Q: The target is the cyclic di-GMP-binding protein YajQ from Salmonella typhimurium: MPSFDIVSEVDLQEARNGVDNAVREVESRFDFRGVEATIELNDANKTIKVLSESDFQVNQLLDILRAKLLKRGIEGASLDVPDEFVHSGKTWYVEAKLKQGIESAVQKKIVKLIKDSKLKVQAQIQGEEIRVTGKSRDDLQSVMALVRGGDLGQPFQFKNFRD

The starting design is a 94-residue minibinder: LEALEREMDAAYNQGNLEALFAVLKRFFREASRVFRRLRRLKRQIRRARRGSRRARRLRRQYRRVKRYYRRLQRFLARLSQRMHELYAQLQARQ

The two are predicted to dock like this:
């Protein structure tokens, strides 16, 4: 029976590459000369700490970071950036989290979205993933389109296609 | 922002890197003020009832301030490039 998996994965090596490219750009820019500015990936926590001397400069670093991550195939929706930046002494920072796996609340929204579509498919939560099974390839493709268009707060990839 | 653009142009044409740093410092004060206003507006929109007249007014204000913020970002890119170019020119002569 045809099936596929809905996943939300972030490649940490590509995230590392994107962060390294962002750091190189910051180091080359004259508007950061003499300014404390850091972008650090923590592999274990899957966080990226962005720090500079003002909230505006932190936002500049975030803009650079997002552009470099996108070039590595990591969409902006994969990065959870808190609305409020932290002011600590002479610096400002924010810790952004890379979203690995489909969050439980988002899994429930996807299942409901599929059920409400009335497509002849079955969606089953499996850990941090969702398996979709159905008889019609057209129905499976419709599920993929539905999930892509759902504005669910995470990006998704579709993997493990089976006939 | 027009005044900062004129000062940048003058400093660059004079080869005055110190004046460009002064423009940058003044720019950061303005940019920080505008960015904080954007954050305040975003918080106010979050707290307003969706679809209310207040929410619509706040979103219009946010869009106006965001457009100005994007102009500030473009200015910074130009300023940074000119500082880099002038620094390279001065290094080549020394």
């Amino acid at each position: 029976m045809p099936s596929f998996d809905i996943v939300s994965e972030v490649d940490l090596q590509e995230a590392r590459n994107g962060v390294d490219n962002a750091v190189r750009e910051v180091e080359s820019r004259f508007d950061f000369r003499g300014v404390e500015a850091t972008i650090e990936l923590n592999d274990a926590n899957k966080t990226i700490k962005v720090l500079s001397e003002s909230d505006f400069q932190v936002n500049q670093l975030l803009d650079i970071l997002r552009a470099k991550l996108l070039k590595r195939g990591i969409e902006g929706a994969s990065l959870d950036v808190p609305d409020e930046f932290v002011h600590s002494g002479k610096t400002w920072y924010v810790e952004a989290k890379l979203k690995q796996g489909i969050e439980s609340a988002v899994q429930k929204k996807i299942v409901k979205l599929i059920k409400d579509s009335k497509l002849k498919v079955q969606a089953q939560i499996q850990g941090e993933e969702i398996r979709v099974t159905g008889k019609s390839r057209d129905d499976l493709q419709s599920v993929m389109a539905l999930v892509r268009g759902g504005d669910l707060g995470q990006p998704f990839q579709f993997k493990n296609f089976r006939d | 922002l027009e005044a900062l653009e004129r000062e940048m142009d003058a400093a660059y044409n004079q080869g005055n890197l110190e004046a460009l740093f002064a423009v940058l410092k003044r720019f950061f004060r303005e940019a920080s003020r505008v960015f904080r206003r954007l954050r305040r507006l975003k918080r106010q929109i979050r707290r307003a009832r969706r679809g209310s007249r207040r929410a619509r007014r706040l979103r219009r204000q946010y869009r106006r301030v965001k457009r100005y913020y994007r102009r500030l970002q473009r200015f910074l890119a130009r300023l940074s490039q000119r500082m880099h170019e002038l620094y390279a020119q001065l290094q080549a002569r020394q």

Where do they meet?

A: The binder's second and third helices cover the target's aromatic Phe30 and Phe56 and reach its acidic Asp31, Asp55, Asp63, Asp83 and Glu84. All structures and binding effects here are computed, not measured, and may be mistaken.

Q: What happens with F28S and S80N in the binder?

A: Binder Phe28 rests against target Phe56 and Gln57, while Ser80 hydrogen-bonds to target Asp31. Predicted affinity increases, making this the best design so far. Binder Ser28 has no lasting contact, but Asn80 bonds to the target's Asp31 side chain and the backbone of Phe30 and Asp31. Its longer amide may explain the gain, though neither substitution is tested alone.

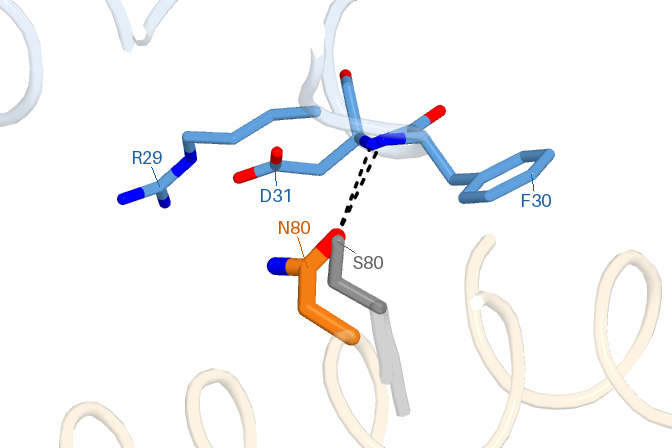
S80N beside target Arg29, Phe30 and Asp31, with the old side chain gray, the new one orange and target residues blue. Each close-up shows one of several predicted models, with close polar atoms joined by dashes; the text goes by what most predictions agree on, which may be fewer bonds.

Q: Building on that, what about E30R and M83L?

A: Binder Glu30 has no stable partner, and Met83 touches target Phe30. Predicted affinity is about the same, so neither is kept. Leu83 also meets that ring, suggesting one hydrophobic side chain can replace another here.

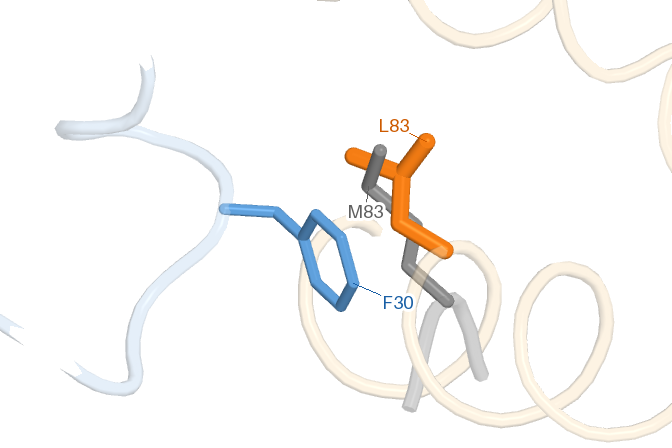
M83L beside target Phe30.

Q: And R26A, K66E, H84E and Y87H?

A: Of these, only His84 and Tyr87 engage the target: both touch its Phe30, and His84 bonds to its Ser28 backbone. Predicted binding holds level, and the mutant is set aside. Binder Glu84 and His87 still touch target Phe30, so the lost backbone bond seems dispensable.

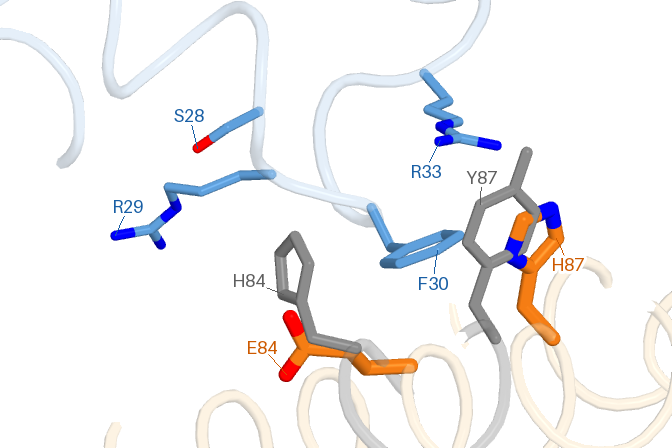
H84E and Y87H with target Ser28, Arg29, Phe30 and Arg33.

Q: How do F21W, R29P, R46K and H84E fare?

A: Phe21 touches target Phe30 and Arg33, Arg46 forms salt bridges with target Asp83 and Glu84, and His84 meets target Ser28 and Phe30. Binder Arg29 has no regular partner. Predicted affinity hardly moves, and nothing carries forward. Trp21 keeps the same neighbours, Lys46 retains target Asp83, and binder Glu84 retains target Phe30, which apparently suffices.

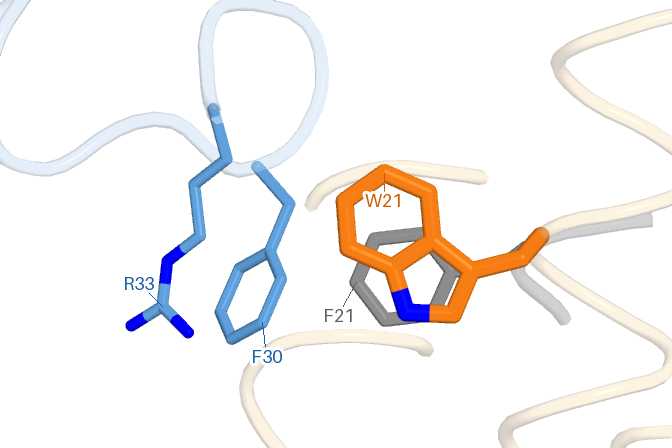
F21W next to target Phe30 and Arg33.

Q: What follows from A31H, F35Y and N80I?

A: Ala31 touches target Phe56, Phe35 sits among target Asp55, Phe56, Asn59 and Phe85, and Asn80 bonds to target Phe30 and Asp31. Predicted affinity decreases sharply, and the mutant is dropped. The binder shifts: His31 bonds to target Gln60, Tyr35 keeps only target Asn59 and Phe85, and Arg39 nears the like-charged target Arg66. Ile80's side chain cannot hydrogen-bond, which plausibly contributes.

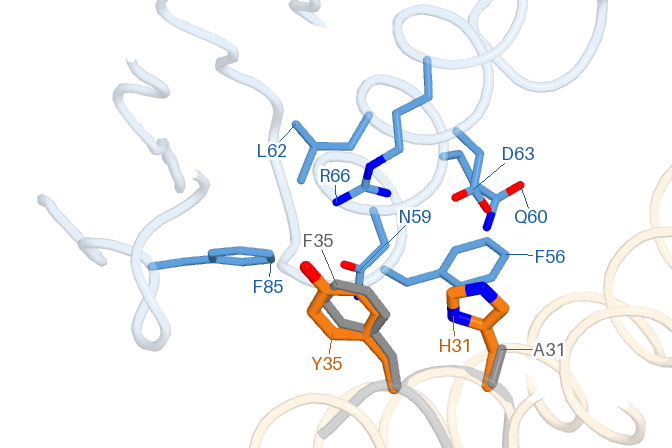
F35Y and A31H near target Phe56, Asn59, Gln60, Arg66 and Phe85, with the old binder laid onto the new pose.

Q: What about R50P, M83F and H84E?

A: Binder Arg50 lies in a loop without lasting contact, while Met83 and His84 share target Phe30. Predicted binding is essentially unchanged, so none is adopted. Binder Phe83 and Glu84 both reach that ring, and a larger side chain at 83 seems to add little.

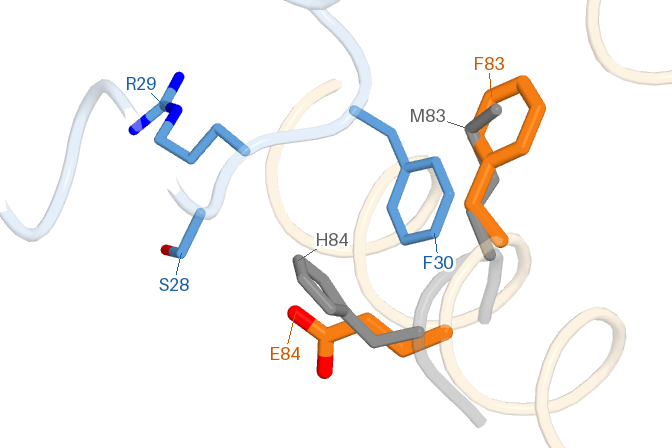
H84E and M83F with target Ser28, Arg29 and Phe30.

Q: And R39I with H84L?

A: Arg39 and His84 hydrogen-bond to the target's backbone at Asp83 and Ser28, respectively. The pair is predicted to diminish binding and is discarded. Ile39 only grazes target Asp83, while Leu84 stays on target Phe30. Since earlier mutants tolerate losing the His84 bond, losing a polar group beside the acidic patch is the likelier cause.

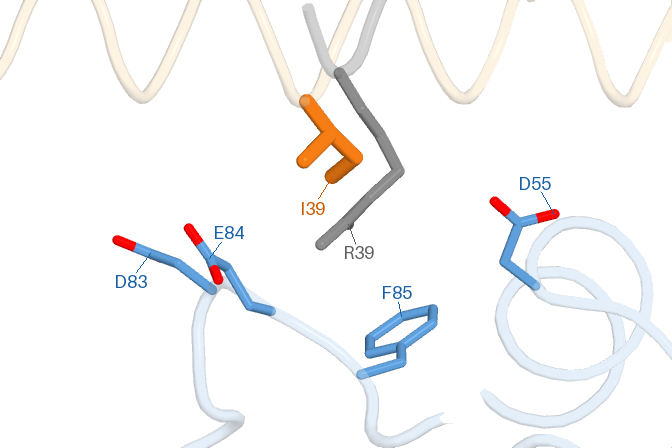
R39I near target Asp55, Asp83, Glu84 and Phe85.

Q: What do F27P and R46V do?

A: Phe27 lies against target Phe56, and Arg46 pairs with target Asp83 and Glu84. Predicted affinity decreases greatly, so neither stays. Both new residues lack steady contacts, and binder Tyr69 and Gln73 lose their hydrogen bonds to the target. Proline may distort the second helix just where it removes an aromatic contact.

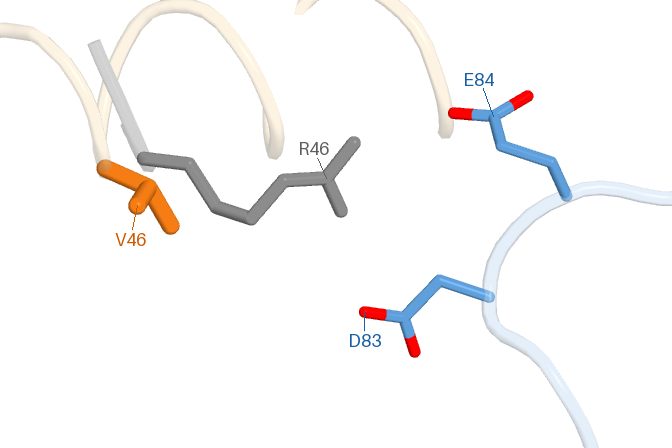
R46V with target Asp83 and Glu84.

Q: How about F21W, F35W and H84E?

A: Phe21 and His84 adjoin target Phe30, and Phe35 contacts target Asp55, Phe56, Asn59 and Phe85. A large decrease in predicted affinity rules this mutant out. Trp35 keeps the same neighbours, but Arg43 loses its bridge to target Glu84, and Gln73 its bond to target Gln60. The other two substitutions are tolerated together in an earlier mutant, so the bulk of Trp35 is the main suspect.

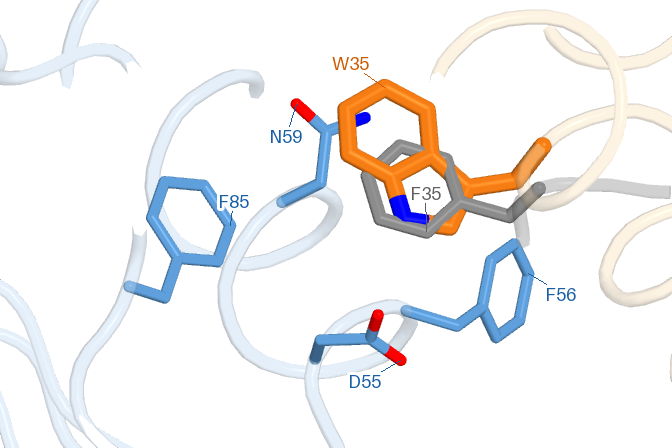
F35W among target Asp55, Phe56, Asn59 and Phe85.

Q: What comes of L4F, N80Q, M83L and H84Y?

A: Leu4, in the binder's first helix, has no stable contact. Asn80 bonds to target Phe30 and Asp31, and Met83 and His84 touch that phenylalanine. This set is predicted to diminish binding and is left behind. Gln80 still bonds to target Asp31 but loses the backbone bonds, and Tyr84 only brushes target Phe30. Glutamine may be too long here, though the blame could be shared.

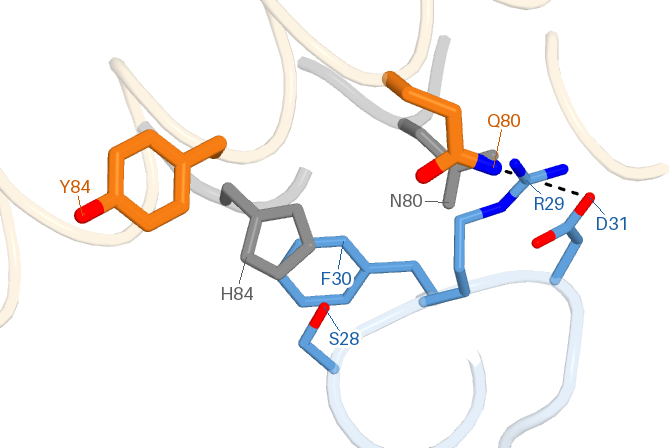
N80Q and H84Y beside target Ser28, Arg29, Phe30 and Asp31.

Q: And S28L, Y87H and Q89R?

A: Binder Ser28 and Gln89 lack regular partners, while Tyr87 touches target Phe30. Predicted affinity increases slightly, and all three enter the best design so far. Leu28 reaches target Phe56, His87 keeps target Phe30, and Arg89 remains unengaged. The added hydrophobic contact may account for the small gain.

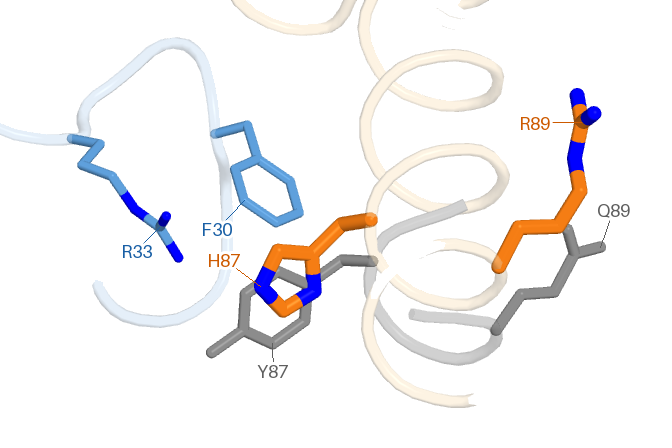
Y87H and Q89R with target Phe30 and Arg33.

Q: What about L17M, S32T, R39Q and R47A?

A: Arg39 now forms a salt bridge with target Asp55, Ser32 skims target Ser54, Asp55 and Phe56, and binder Leu17 and Arg47 make no lasting contact. The combination is predicted to boost binding and becomes the best design so far. Gln39 bonds to the target's Asp83 backbone, and His84 regains its bond to the backbone of target Ser28, although Lys42 loses its bridge to target Asp83. The other substitutions add no contacts, leaving the source of the gain uncertain.

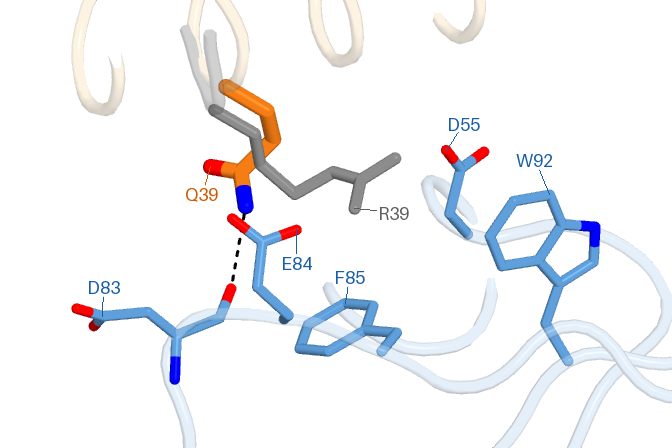
R39Q near target Asp55, Asp83, Glu84, Phe85 and Trp92.

Q: What happens with Q73L, M83F and H84E?

A: Gln73 hydrogen-bonds to target Gln60 and Asp63, while Met83 and His84 touch target Phe30. Predicted binding barely changes, and the mutant is passed over. Leu73 leans on target Phe56, perhaps offsetting the lost hydrogen bonds.

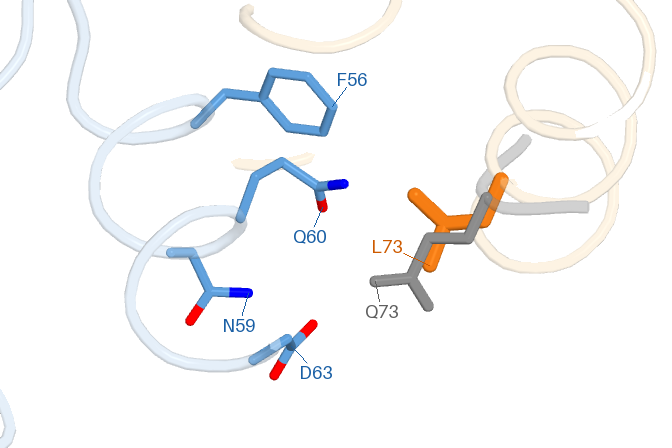
Q73L with target Phe56, Asn59, Gln60 and Asp63.

Q: How do F35Y, Q39R, H84Q and H87Y compare?

A: Phe35 sits by target Phe56 and Phe85, Gln39 bonds to the backbone of target Asp83, and both histidines touch target Phe30. Predicted affinity stays level, so none is retained. Tyr35 and Arg39 preserve their predecessors' contacts, and Gln84 and Tyr87 still meet target Phe30. Tyrosine apparently fits at 35, pointing to A31H or N80I in the earlier shifted mutant, and glutamine seems to have no clear advantage over arginine at 39.

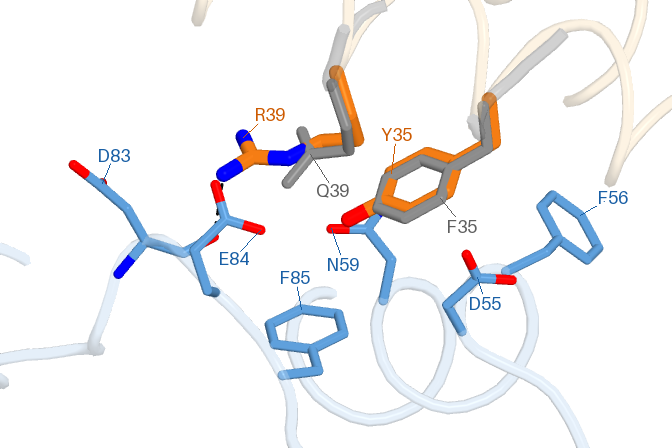
F35Y and Q39R near target Asp55, Phe56, Asn59, Asp83 and Phe85.

Q: What do A31I, R36H and R46Y do?

A: Ala31 touches target Phe56, Arg36 pairs with target Asp55, and Arg46 with target Asp83 and Glu84. Predicted affinity is similar, so none is kept. Ile31 still meets target Phe56, His36 hydrogen-bonds to target Asp55, and Tyr46 disengages, suggesting these salt bridges are dispensable.

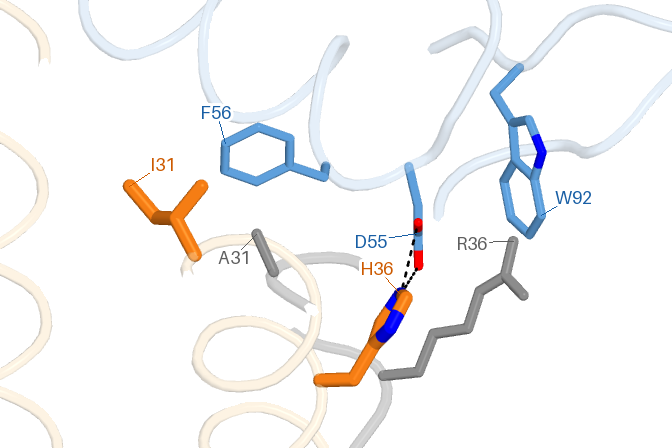
R36H and A31I beside target Asp55, Phe56 and Trp92.

Q: And F21W, R29A, R46K and H84E?

A: Phe21 grazes target Phe30 and Arg33, binder Arg29 is unengaged, and Arg46 and His84 have their earlier partners. Predicted binding holds steady, and nothing is adopted. Trp21 makes fuller contact, and Lys46 and Lys42 pair with target Asp83, perhaps balancing the lost links to target Glu84 and Ser28.

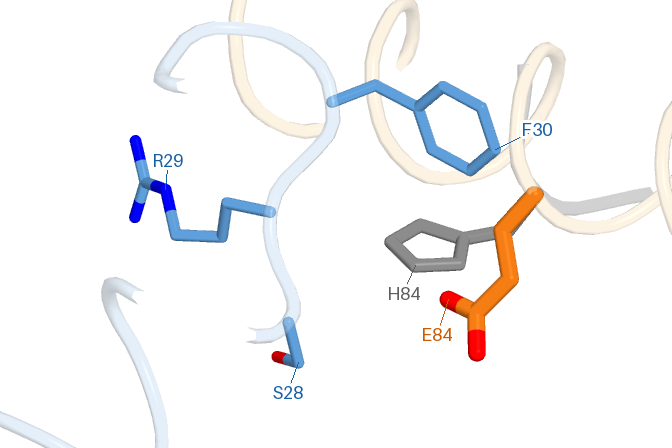
H84E near target Ser28, Arg29 and Phe30.

Q: Which design is best overall?

A: The one carrying L17M, F28L, S32T, R39Q, R47A, S80N, Y87H and Q89R, predicted to bind far better than the start, with a confidently modelled interface: LEALEREMDAAYNQGNMEALFAVLKRFLREATRVFRRLQRLKRQIRAARRGSRRARRLRRQYRRVKRYYRRLQRFLARLNQRMHELHARLQARQ

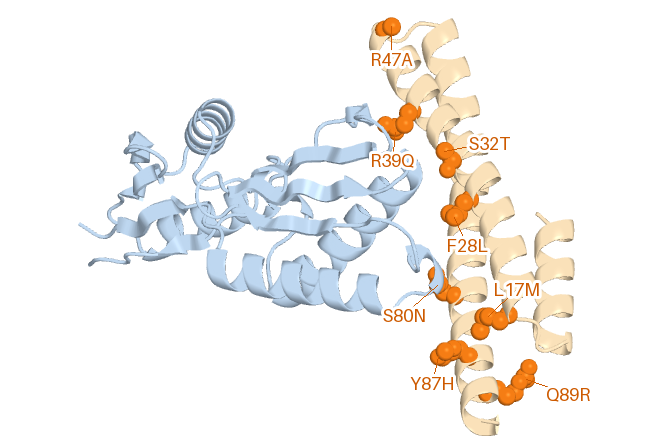
The final complex, with the target pale blue, the binder pale orange and side chains that differ from the start as orange spheres.

Q: What does this target want from a binder?

A: The predictions favor hydrophobic cover for target Phe56 from binder positions 27, 28, 31 and 76, with phenylalanine or tyrosine at 35. They favor asparagine at 80 against target Asp31, and glutamine or arginine at 39 beside the acidic patch. Binder positions 83, 84 and 87 accept varied side chains that keep touching target Phe30. Judging from combined substitutions, the predictions disfavor proline at 27, tryptophan at 35, isoleucine at 39, replacing Asn80 with isoleucine or glutamine, and possibly histidine at 31.